User: How can an antibody grip a largely helical patch where an arginine sits among acidic and polar side chains? The target is a polyketide cyclase from Pseudomonadota.

Target sequence: MNIVEKQVVVAAAPETIFRIYQDVDNWKGWDPDTKSSSLKEGLTLGSKGSLTPTKGNTVPMEVTAIQLNRNFTVTSKTFLFRMDFDHELEAVEGGTRVVHRVTFAGLLKPLLIRMLAPLVDKGLPITLQRLKAQAEGAQAANI

Starting Fv: VH: QVQLQESGPGLVKPSETLSLTCTVSGFDIKYHYLHWVRQAPGKGLEWLGVIYSGGRTIYNTPFTSRLTISVDTSKNQFSLKLSSVTAADTAVYYCAREGIRHFGHWGQGTLVTVSS VL: EIVLTQSPDFQSVTPKEKVTITCRASQSVGHYLHWYQQKPDQSPKLLIKHGEILESGIPSRFSGSGSGTDFTLTINSLEAEDAATYYCQQSFGDLFTFGQGTKLEIK

Predicted starting complex, target first:
Amino acid sequence: MNIVEKQVVVAAAPETIFRIYQDVDNWKGWDPDTKSSSLKEGLTLGSKGSLTPTKGNTVPMEVTAIQLNRNFTVTSKTFLFRMDFDHELEAVEGGTRVVHRVTFAGLLKPLLIRMLAPLVDKGLPITLQRLKAQAEGAQAANI
Amino acid sequence: QVQLQESGPGLVKPSETLSLTCTVSGFDIKYHYLHWVRQAPGKGLEWLGVIYSGGRTIYNTPFTSRLTISVDTSKNQFSLKLSSVTAADTAVYYCAREGIRHFGHWGQGTLVTVSS
Amino acid sequence: EIVLTQSPDFQSVTPKEKVTITCRASQSVGHYLHWYQQKPDQSPKLLIKHGEILESGIPSRFSGSGSGTDFTLTINSLEAEDAATYYCQQSFGDLFTFGQGTKLEIK
């Protein structure tokens, strides 16, 4: 299995959540697996930068898909591996369903799945709960 | 080069609808939040509201019954309509593009006077 | 609604002096507080973003500090061209607000 996917329902509008994603330099504020993150042109299609996880080496990242307030994908790719980090927002009754998905590919796929998939499986729910808390705090300030 | 430009009538009669257009260039409107901000003569800045290319809007509370912001992605334009205007709506109106929750790019502003 | 209160409303200042303007939020805005300069008949100009980050092209005599509810804009050696009105702006939620403004004039 080359995909790890988790979701949560957030009591906030999609644009409230998407503004949190747009603050790329502050992803460490809700994603405990991120030590630092940057994109040269912000969260726009083709923007390039780097991600330093709390455990491991700095990797390149690029925005490979984006639809404002709906979804975006960042891709970390080298010669030997590819990881896609998908983020999807769907308006639902009571708020927004947020999906985070990590996809493993490339020549090192079996190693990435063995080494990283269990960590991502444990980490995504924690990251989603922290994102939920931040977004619901921001939504409450609108009233 | 990112540019925003307001246009519309400079004079509006009381009780009528104020209508402005912001024409943008140098960026794809569908990837940005776009705002209207106004400033009455001699007064401070007042945020009016925001729209994105999907058409969803959020308005400042005093304006929710009178304000409409809309977008036309095919023309690279977004617009403001404020109904039932009074002299209190006399102001310079700015359009602005949101960066990361701040305004790095503004239009030059257009004065709209509400007078009979 | 998050209310931003600036202090002072007005200040007459001498060139080369250090000037401090404060902005207090009615609730925490994290680092989502930004500073603008506006000269007569001009659009506002972004100076400081996210509490402390200097916008590209802004002179280094400008600096920002603070987080949460209490923020400060500092001009370390005032120049005549810095005579303007200064605004703070918060964007913690989706309803943005501005402070009432601080007007600086040269003595």
């Amino acid at each position: 299995m080359n995909i790890v996917e988790k979701q949560v329902v957030v009591a906030a509008a999609p644009e409230t959540i998407f503004r949190i994603y747009q603050d790329v330099d502050n992803w460490k504020g809700w994603d405990p697996d991120t030590k630092s993150s940057s994109l040269k042109e912000g969260l726009t299609l083709g923007s390039k930068g780097s991600l330093t996880p709390t455990k491991g080496n700095t990797v390149p990242m690029e925005v490979t898909a984006i639809q404002l307030n709906r979804n975006f994908t960042v891709t970390s790719k080298t010669f030997l591996f590819r990881m896609d980090f998908d983020h999807e927002l769907e308006a639902v009754e009571g708020g927004t369903r947020v999906v985070h998905r990590v996809t493993f590919a490339g020549l090192l796929k079996p190693l990435l799945i063995r080494m990283l998939a269990p960590l991502v499986d444990k980490g995504l729910p924690i990251t989603l709960q922290r994102l939920k808390a931040q977004a619901e705090g921001a939504q409450a300030a609108n009233i | 080069q990112v540019q925003l430009q307001e246009s519309g009538p400079g004079l509006v009669k009381p009780s009528e609808t104020l209508s402005l257009t912001c024409t943008v260039s140098g960026f794809d409107i569908k990837y940005h939040y776009l705002h209207w901000v106004r400033q009455a003569p001699g007064k401070g800045l007042e945020w009016l509201g925001v729209i994105y290319s999907g058409g969803r809007t959020i308005y400042n509370t005093p304006f929710t019954s009178r304000l409409t912001i809309s977008v036309d992605t095919s023309k690279n334009q977004f617009s403001l309509k404020l109904s039932s205007v009074t002299a209190a709506d006399t102001a310079v109106y700015y359009c602005a593009r949101e960066g990361i929750r701040h305004f790095g790019h503004w239009g030059q502003g257009t004065l709209v006077t509400v007078s009979s | 609604e998050i209310v931003l209160t600036q202090s002072p409303d007005f200040q007459s200042v001498t060139p080369k002096e250090k000037v401090t303007i404060t902005c207090r939020a009615s609730q925490s805005v994290g680092h989502y507080l930004h500073w603008y300069q506006q000269k007569p008949d001009q659009s506002p100009k972004l100076l400081i973003k996210h509490g402390e980050i200097l916008e590209s092209g802004i002179p280094s005599r400008f600096s920002g500090s603070g987080s949460g509810t209490d923020f400060t804009l500092t001009i370390n050696s005032l120049e005549a061209e810095d005579a303007a009105t200064y605004y703070c702006q918060q964007s913690f939620g989706d309803l943005f607000t501005f402070g009432q403004g601080t007007k600086l004039e040269i003595k």

Model: It has to accommodate both charges and compensate for the water it displaces. The structures and binding effects discussed here are computed, not measured. H: and L: mark the antibody's heavy and light chains, target residues have no prefix, and numbering is sequential along each chain.

Initially, H:Glu98 and L:Asp94 form salt bridges with Arg19, and H:Arg56 forms one with Glu15. L:His31 and L:Tyr32 hydrogen-bond to Asp23, and H:Tyr33 to Asn69.

User: H:Arg101 in CDR-H3 lies against Arg19, and L:Tyr32 in CDR-L1 against Asp23. Summarise the binding consequence of H:R101I+L:Y32N.

Model: Greatly reduced binding is predicted, with no reliable placement of the antibody. Asparagine may be too short to reach Asp23, but either substitution could be responsible.

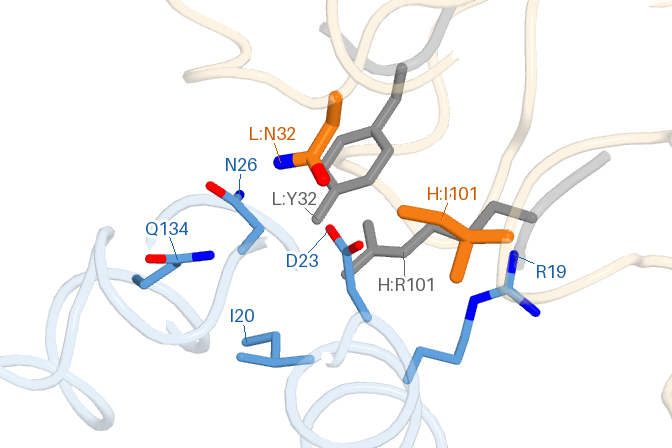
H:R101I+L:Y32N near Arg19, Asp23 and Asn26, with old side chains gray, new ones orange and target residues blue. Dashes in these pictures mark polar contacts in a single prediction; the text goes by what most predictions agree on, which may be fewer bonds.

User: H:Tyr52 in CDR-H2 grazes Glu15 and Asn69, while L:Phe92 in CDR-L3 rests on Gly137, Ala138 and Ala141. Say whether H:Y52R+L:F92Y raises binding.

Model: It doesn't; it lowers predicted binding sharply. No dependable structure emerges to show whether the new charge or the added hydroxyl is at fault.

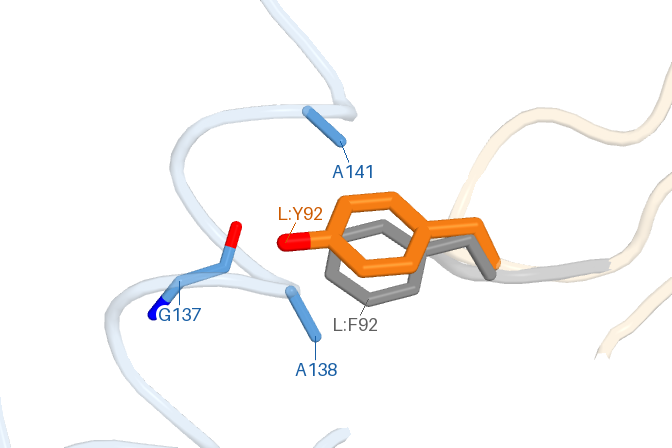
L:F92Y overlaid on the parent pose, beside Gly137, Ala138 and Ala141.

User: Gain, loss or no change from L:F92R alone, at that same helical patch?

Model: A predicted gain, and this mutant becomes the parent sequence. L:Arg92 keeps only the Ala141 contact, while H:Ser53 gains a hydrogen bond to Asn69. A flexible side chain may let the antibody settle differently, though the local contacts don't explain the improvement.

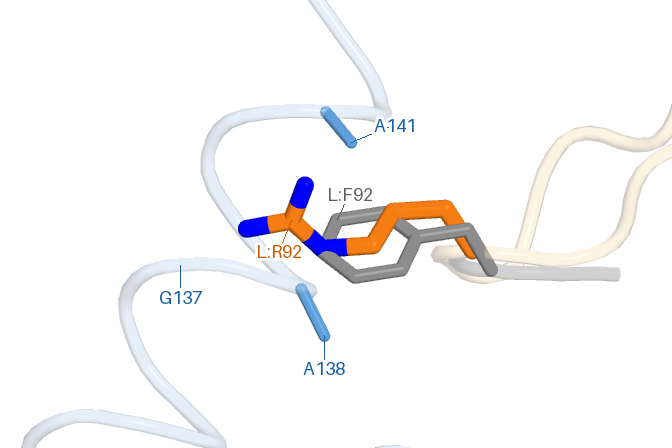
L:F92R beside Gly137, Ala138 and Ala141.

User: H:Tyr31 in CDR-H1 now brushes Leu68, and H:Val50 in CDR-H2 brushes Arg19. With H:Y31L+H:V50I, does the binder become less sticky?

Model: No, it is predicted to become stickier, and both substitutions join L:F92R in the parent sequence. Both contacts stay marginal, and H:Arg101 now has its positive charge near Arg19, hardly an obvious benefit. Subtle changes in loop packing may help, but neither substitution can be credited separately.

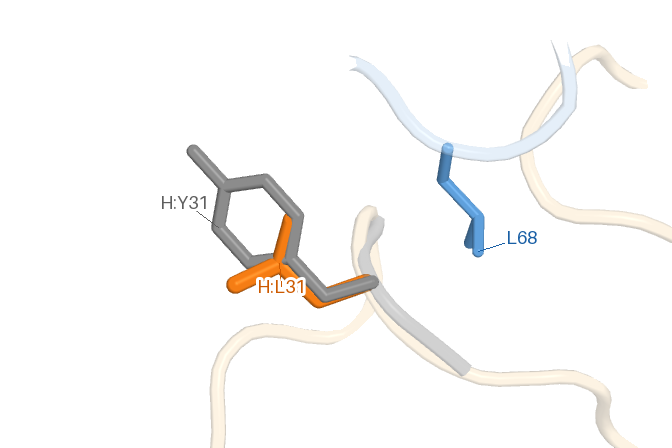
H:Y31L beside Leu68.

User: H:Ile50 only just reaches Arg19, but I'm worried H:I50L might wreck binding. Should I be?

Model: Yes, binding is predicted to worsen greatly, so isoleucine stays. Leucine still skims Arg19, but the hydrogen bonds from H:Tyr52 to Arg19 and H:Ser53 to Asn69 disappear, as does the close approach of like charges. The beta-branching shared by valine and isoleucine may support the shape of CDR-H2.

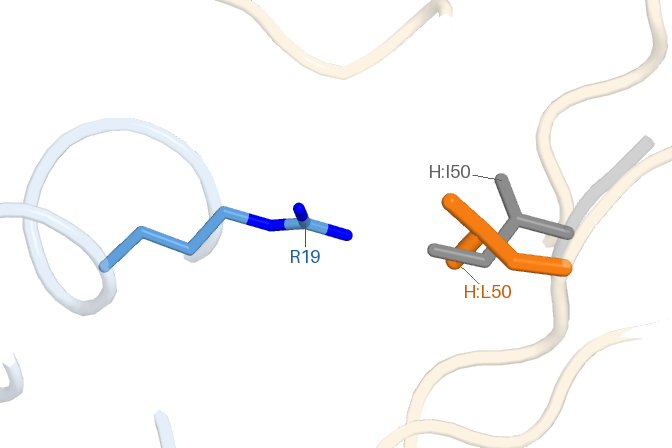
H:I50L beside Arg19.

User: H:Arg101 leans on Arg19, and L:Leu95 in CDR-L3 holds Asn142 through packing and a backbone hydrogen bond. What's the effect of H:R101M+L:L95Q?

Model: Negative, and strongly so in the prediction. The binding geometry becomes uncertain. Methionine removes a possible repulsion, but either that doesn't help or the polar glutamine outweighs it.

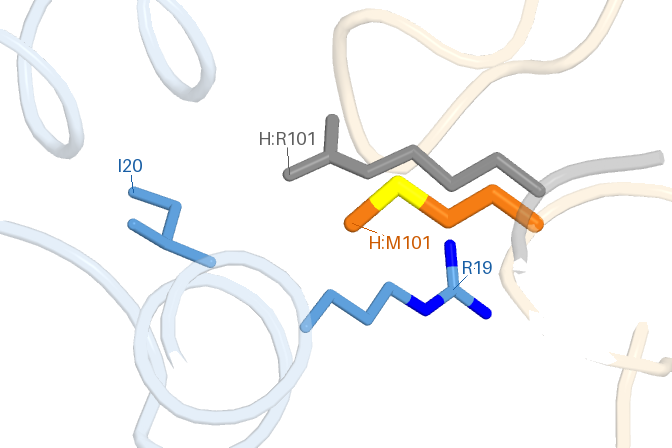
H:R101M beside Arg19 and Ile20.

User: Next to L:Leu95, L:Gly93 lightly contacts Ala138, Ala141 and Asn142. Summarise the consequence of L:G93M+L:L95E.

Model: Much weaker computed binding, without a trustworthy arrangement. Methionine could crowd the helix or restrict the loop, while glutamate could spoil packing against Asn142.

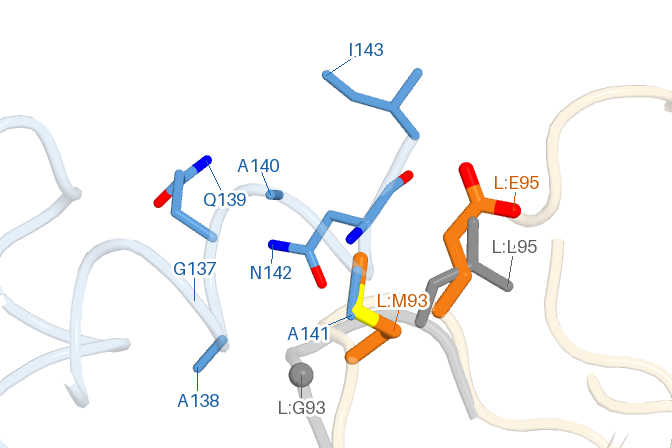
L:G93M+L:L95E overlaid on the parent pose, near Ala138, Ala141 and Asn142.

User: L:Phe96 in CDR-L3 sits against Arg19. Does L:F96H raise binding?

Model: It doesn't; modelled binding falls steeply, even though histidine makes a hydrogen bond to Arg19. Phenylalanine's nonpolar aromatic face probably suits the arginine better, perhaps through a cation–pi interaction. A new hydrogen bond need not repay lost packing.

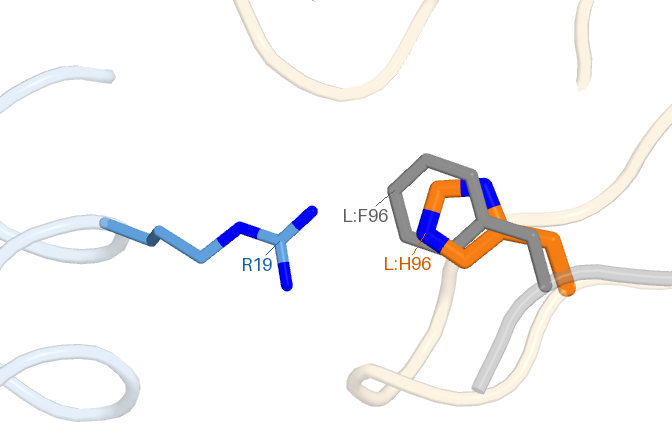
L:F96H beside Arg19.

User: H:Ser53 in CDR-H2 hydrogen-bonds to Asn69, and L:Phe96 still meets Arg19. Gain, loss or no change from H:S53I+L:F96D?

Model: A large predicted loss, with the new contacts unresolved. Isoleucine lacks serine's hydroxyl, and aspartate offers Arg19 an opposite charge but sacrifices the ring. Either could be costly.

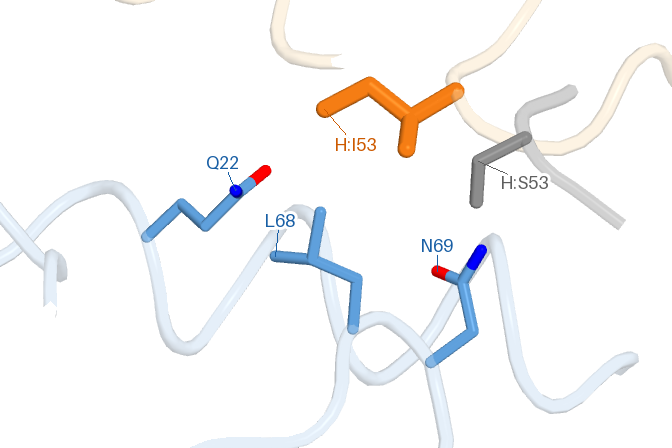
H:S53I near Gln22, Leu68 and Asn69.

User: H:Ile100 in CDR-H3 presses against Asp23. Does H:I100Q make the binder less sticky?

Model: Yes, far less sticky by prediction, and no convincing complex emerges. Glutamine could in principle hydrogen-bond to aspartate, so the result suggests that isoleucine's shape or hydrophobicity matters more.

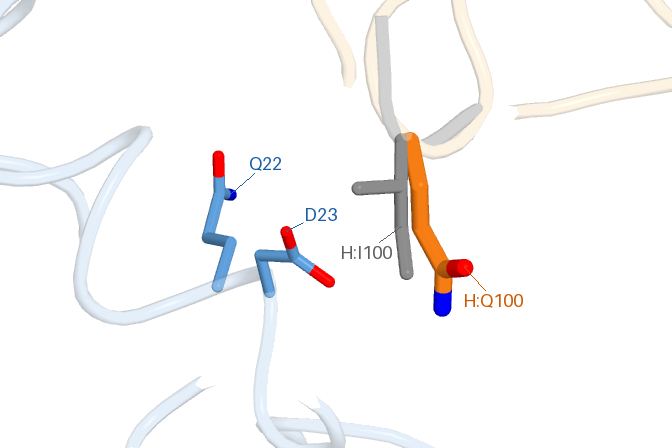
H:I100Q overlaid on the parent pose, beside Gln22 and Asp23.

User: L:Asp94 in CDR-L3 pairs with Arg19 and hydrogen-bonds to Thr16 and Asn142, while H:Ile50 grazes Arg19. Should I worry about H:I50S+L:D94S?

Model: Yes, binding is expected to worsen severely, and the antibody's position is unclear. L:Ser94 cannot form the salt bridge, and H:Ser50 may support its loop poorly. Their effects can't be separated.

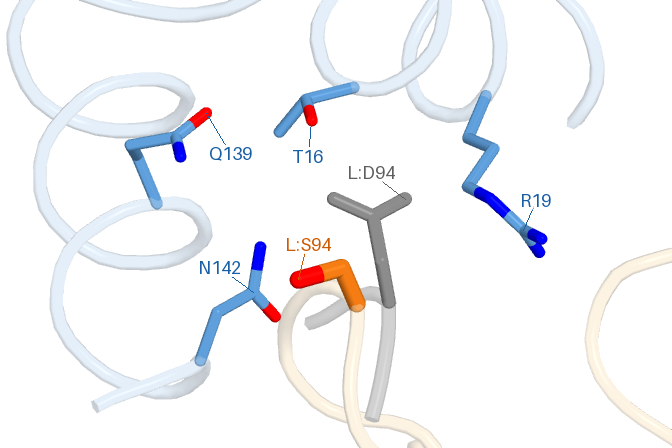
L:D94S overlaid on the parent pose, near Thr16, Arg19 and Asn142.

User: H:Arg56 in CDR-H2 pairs with Glu15, and L:Tyr32 hydrogen-bonds to Asp23. What's the effect of H:R56K+L:Y32R?

Model: Negative, by a wide computed margin, with no reliable contacts to inspect. Both replacements complement the acids in charge, so altered reach, shape or hydrogen-bond geometry may be the problem.

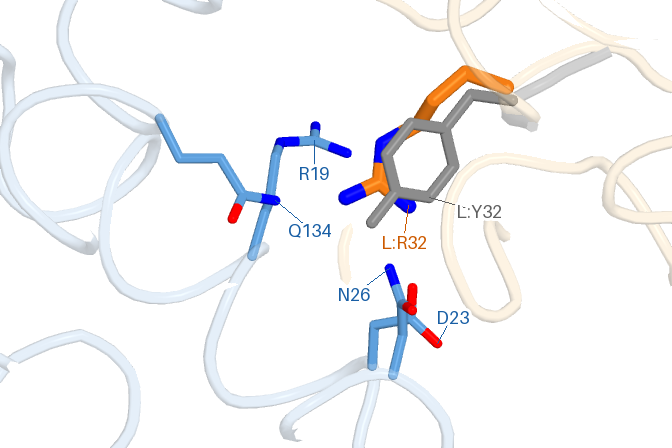
L:Y32R overlaid on the parent pose, near Arg19, Asp23 and Asn26.

User: H:Arg101 still touches Arg19 despite their like charges. Summarise the consequence of H:R101F.

Model: Greatly reduced predicted binding, without a well-defined complex. This mutant isolates the position. Arginines can stack when nearby acids offset their charges, which might explain the loss and would also fit the isoleucine and methionine mutants.

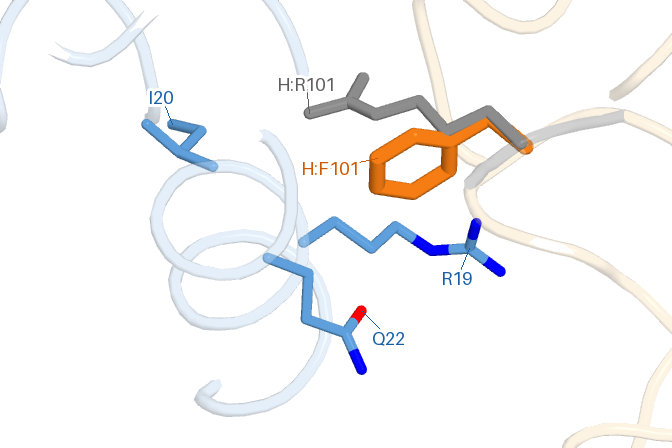
H:R101F overlaid on the parent pose, near Arg19, Ile20 and Gln22.

User: H:Tyr52 now lies against Glu15 and Arg19, hydrogen-bonding to the latter, and L:Leu95 contacts Asn142. Say whether H:Y52L+L:L95D raises binding.

Model: It doesn't; predicted binding drops heavily, leaving the geometry uncertain. Losing tyrosine's ring and hydroxyl could hurt, as could replacing leucine with a charged group.

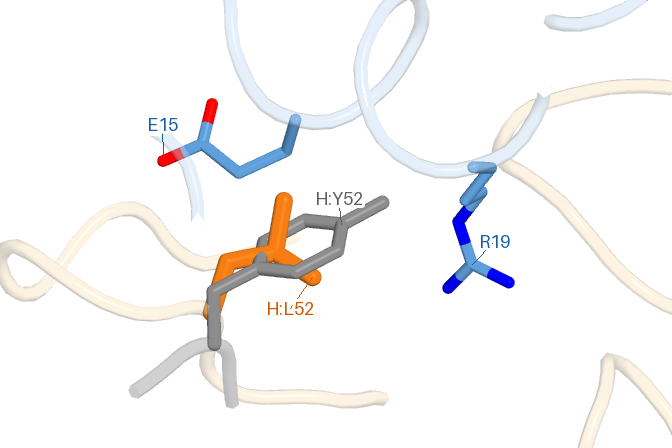
H:Y52L overlaid on the parent pose, beside Glu15 and Arg19.

User: Which design comes out best overall?

Model: The one carrying H:Y31L+H:V50I+L:F92R. It is predicted to bind better than the start, with moderate confidence in the modelled interface.

Its sequence: VH: QVQLQESGPGLVKPSETLSLTCTVSGFDIKLHYLHWVRQAPGKGLEWLGIIYSGGRTIYNTPFTSRLTISVDTSKNQFSLKLSSVTAADTAVYYCAREGIRHFGHWGQGTLVTVSS VL: EIVLTQSPDFQSVTPKEKVTITCRASQSVGHYLHWYQQKPDQSPKLLIKHGEILESGIPSRFSGSGSGTDFTLTINSLEAEDAATYYCQQSRGDLFTFGQGTKLEIK

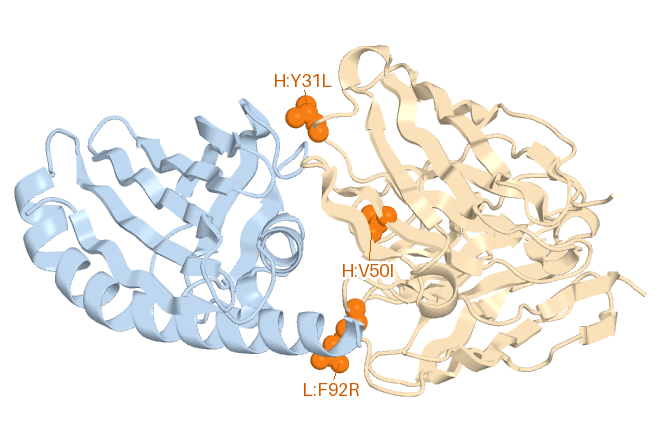
The final complex, with the target pale blue, the binder pale orange and side chains that differ from the start as orange spheres.

User: What does this target want from a binder?

Model: The predictions favor surrounding Arg19 with acids at H:Glu98 and L:Asp94, aromatic rings at H:Tyr33, H:Tyr52 and L:Phe96, and, despite its charge, H:Arg101. Asp23 takes hydrogen bonds from L:His31 and L:Tyr32, plus nonpolar packing from H:Ile100. Around these, H:Arg56 pairs with Glu15, H:Tyr33 and H:Ser53 hydrogen-bond to Asn69, and L:Asp94 and L:Leu95 hold Asn142.

The predicted gains come at the margins: arginine at L:92, and leucine at H:31 together with isoleucine at H:50. The clearest substitutions to avoid are H:I50L, L:F96H, H:I100Q and H:R101F. Polar replacements for L:Leu95 also look unfavorable, though they appear only in double mutants. Overall, the predictions favor preserving side-chain shape around Arg19 and Asp23 over trading it for a seemingly better charge or hydrogen bond.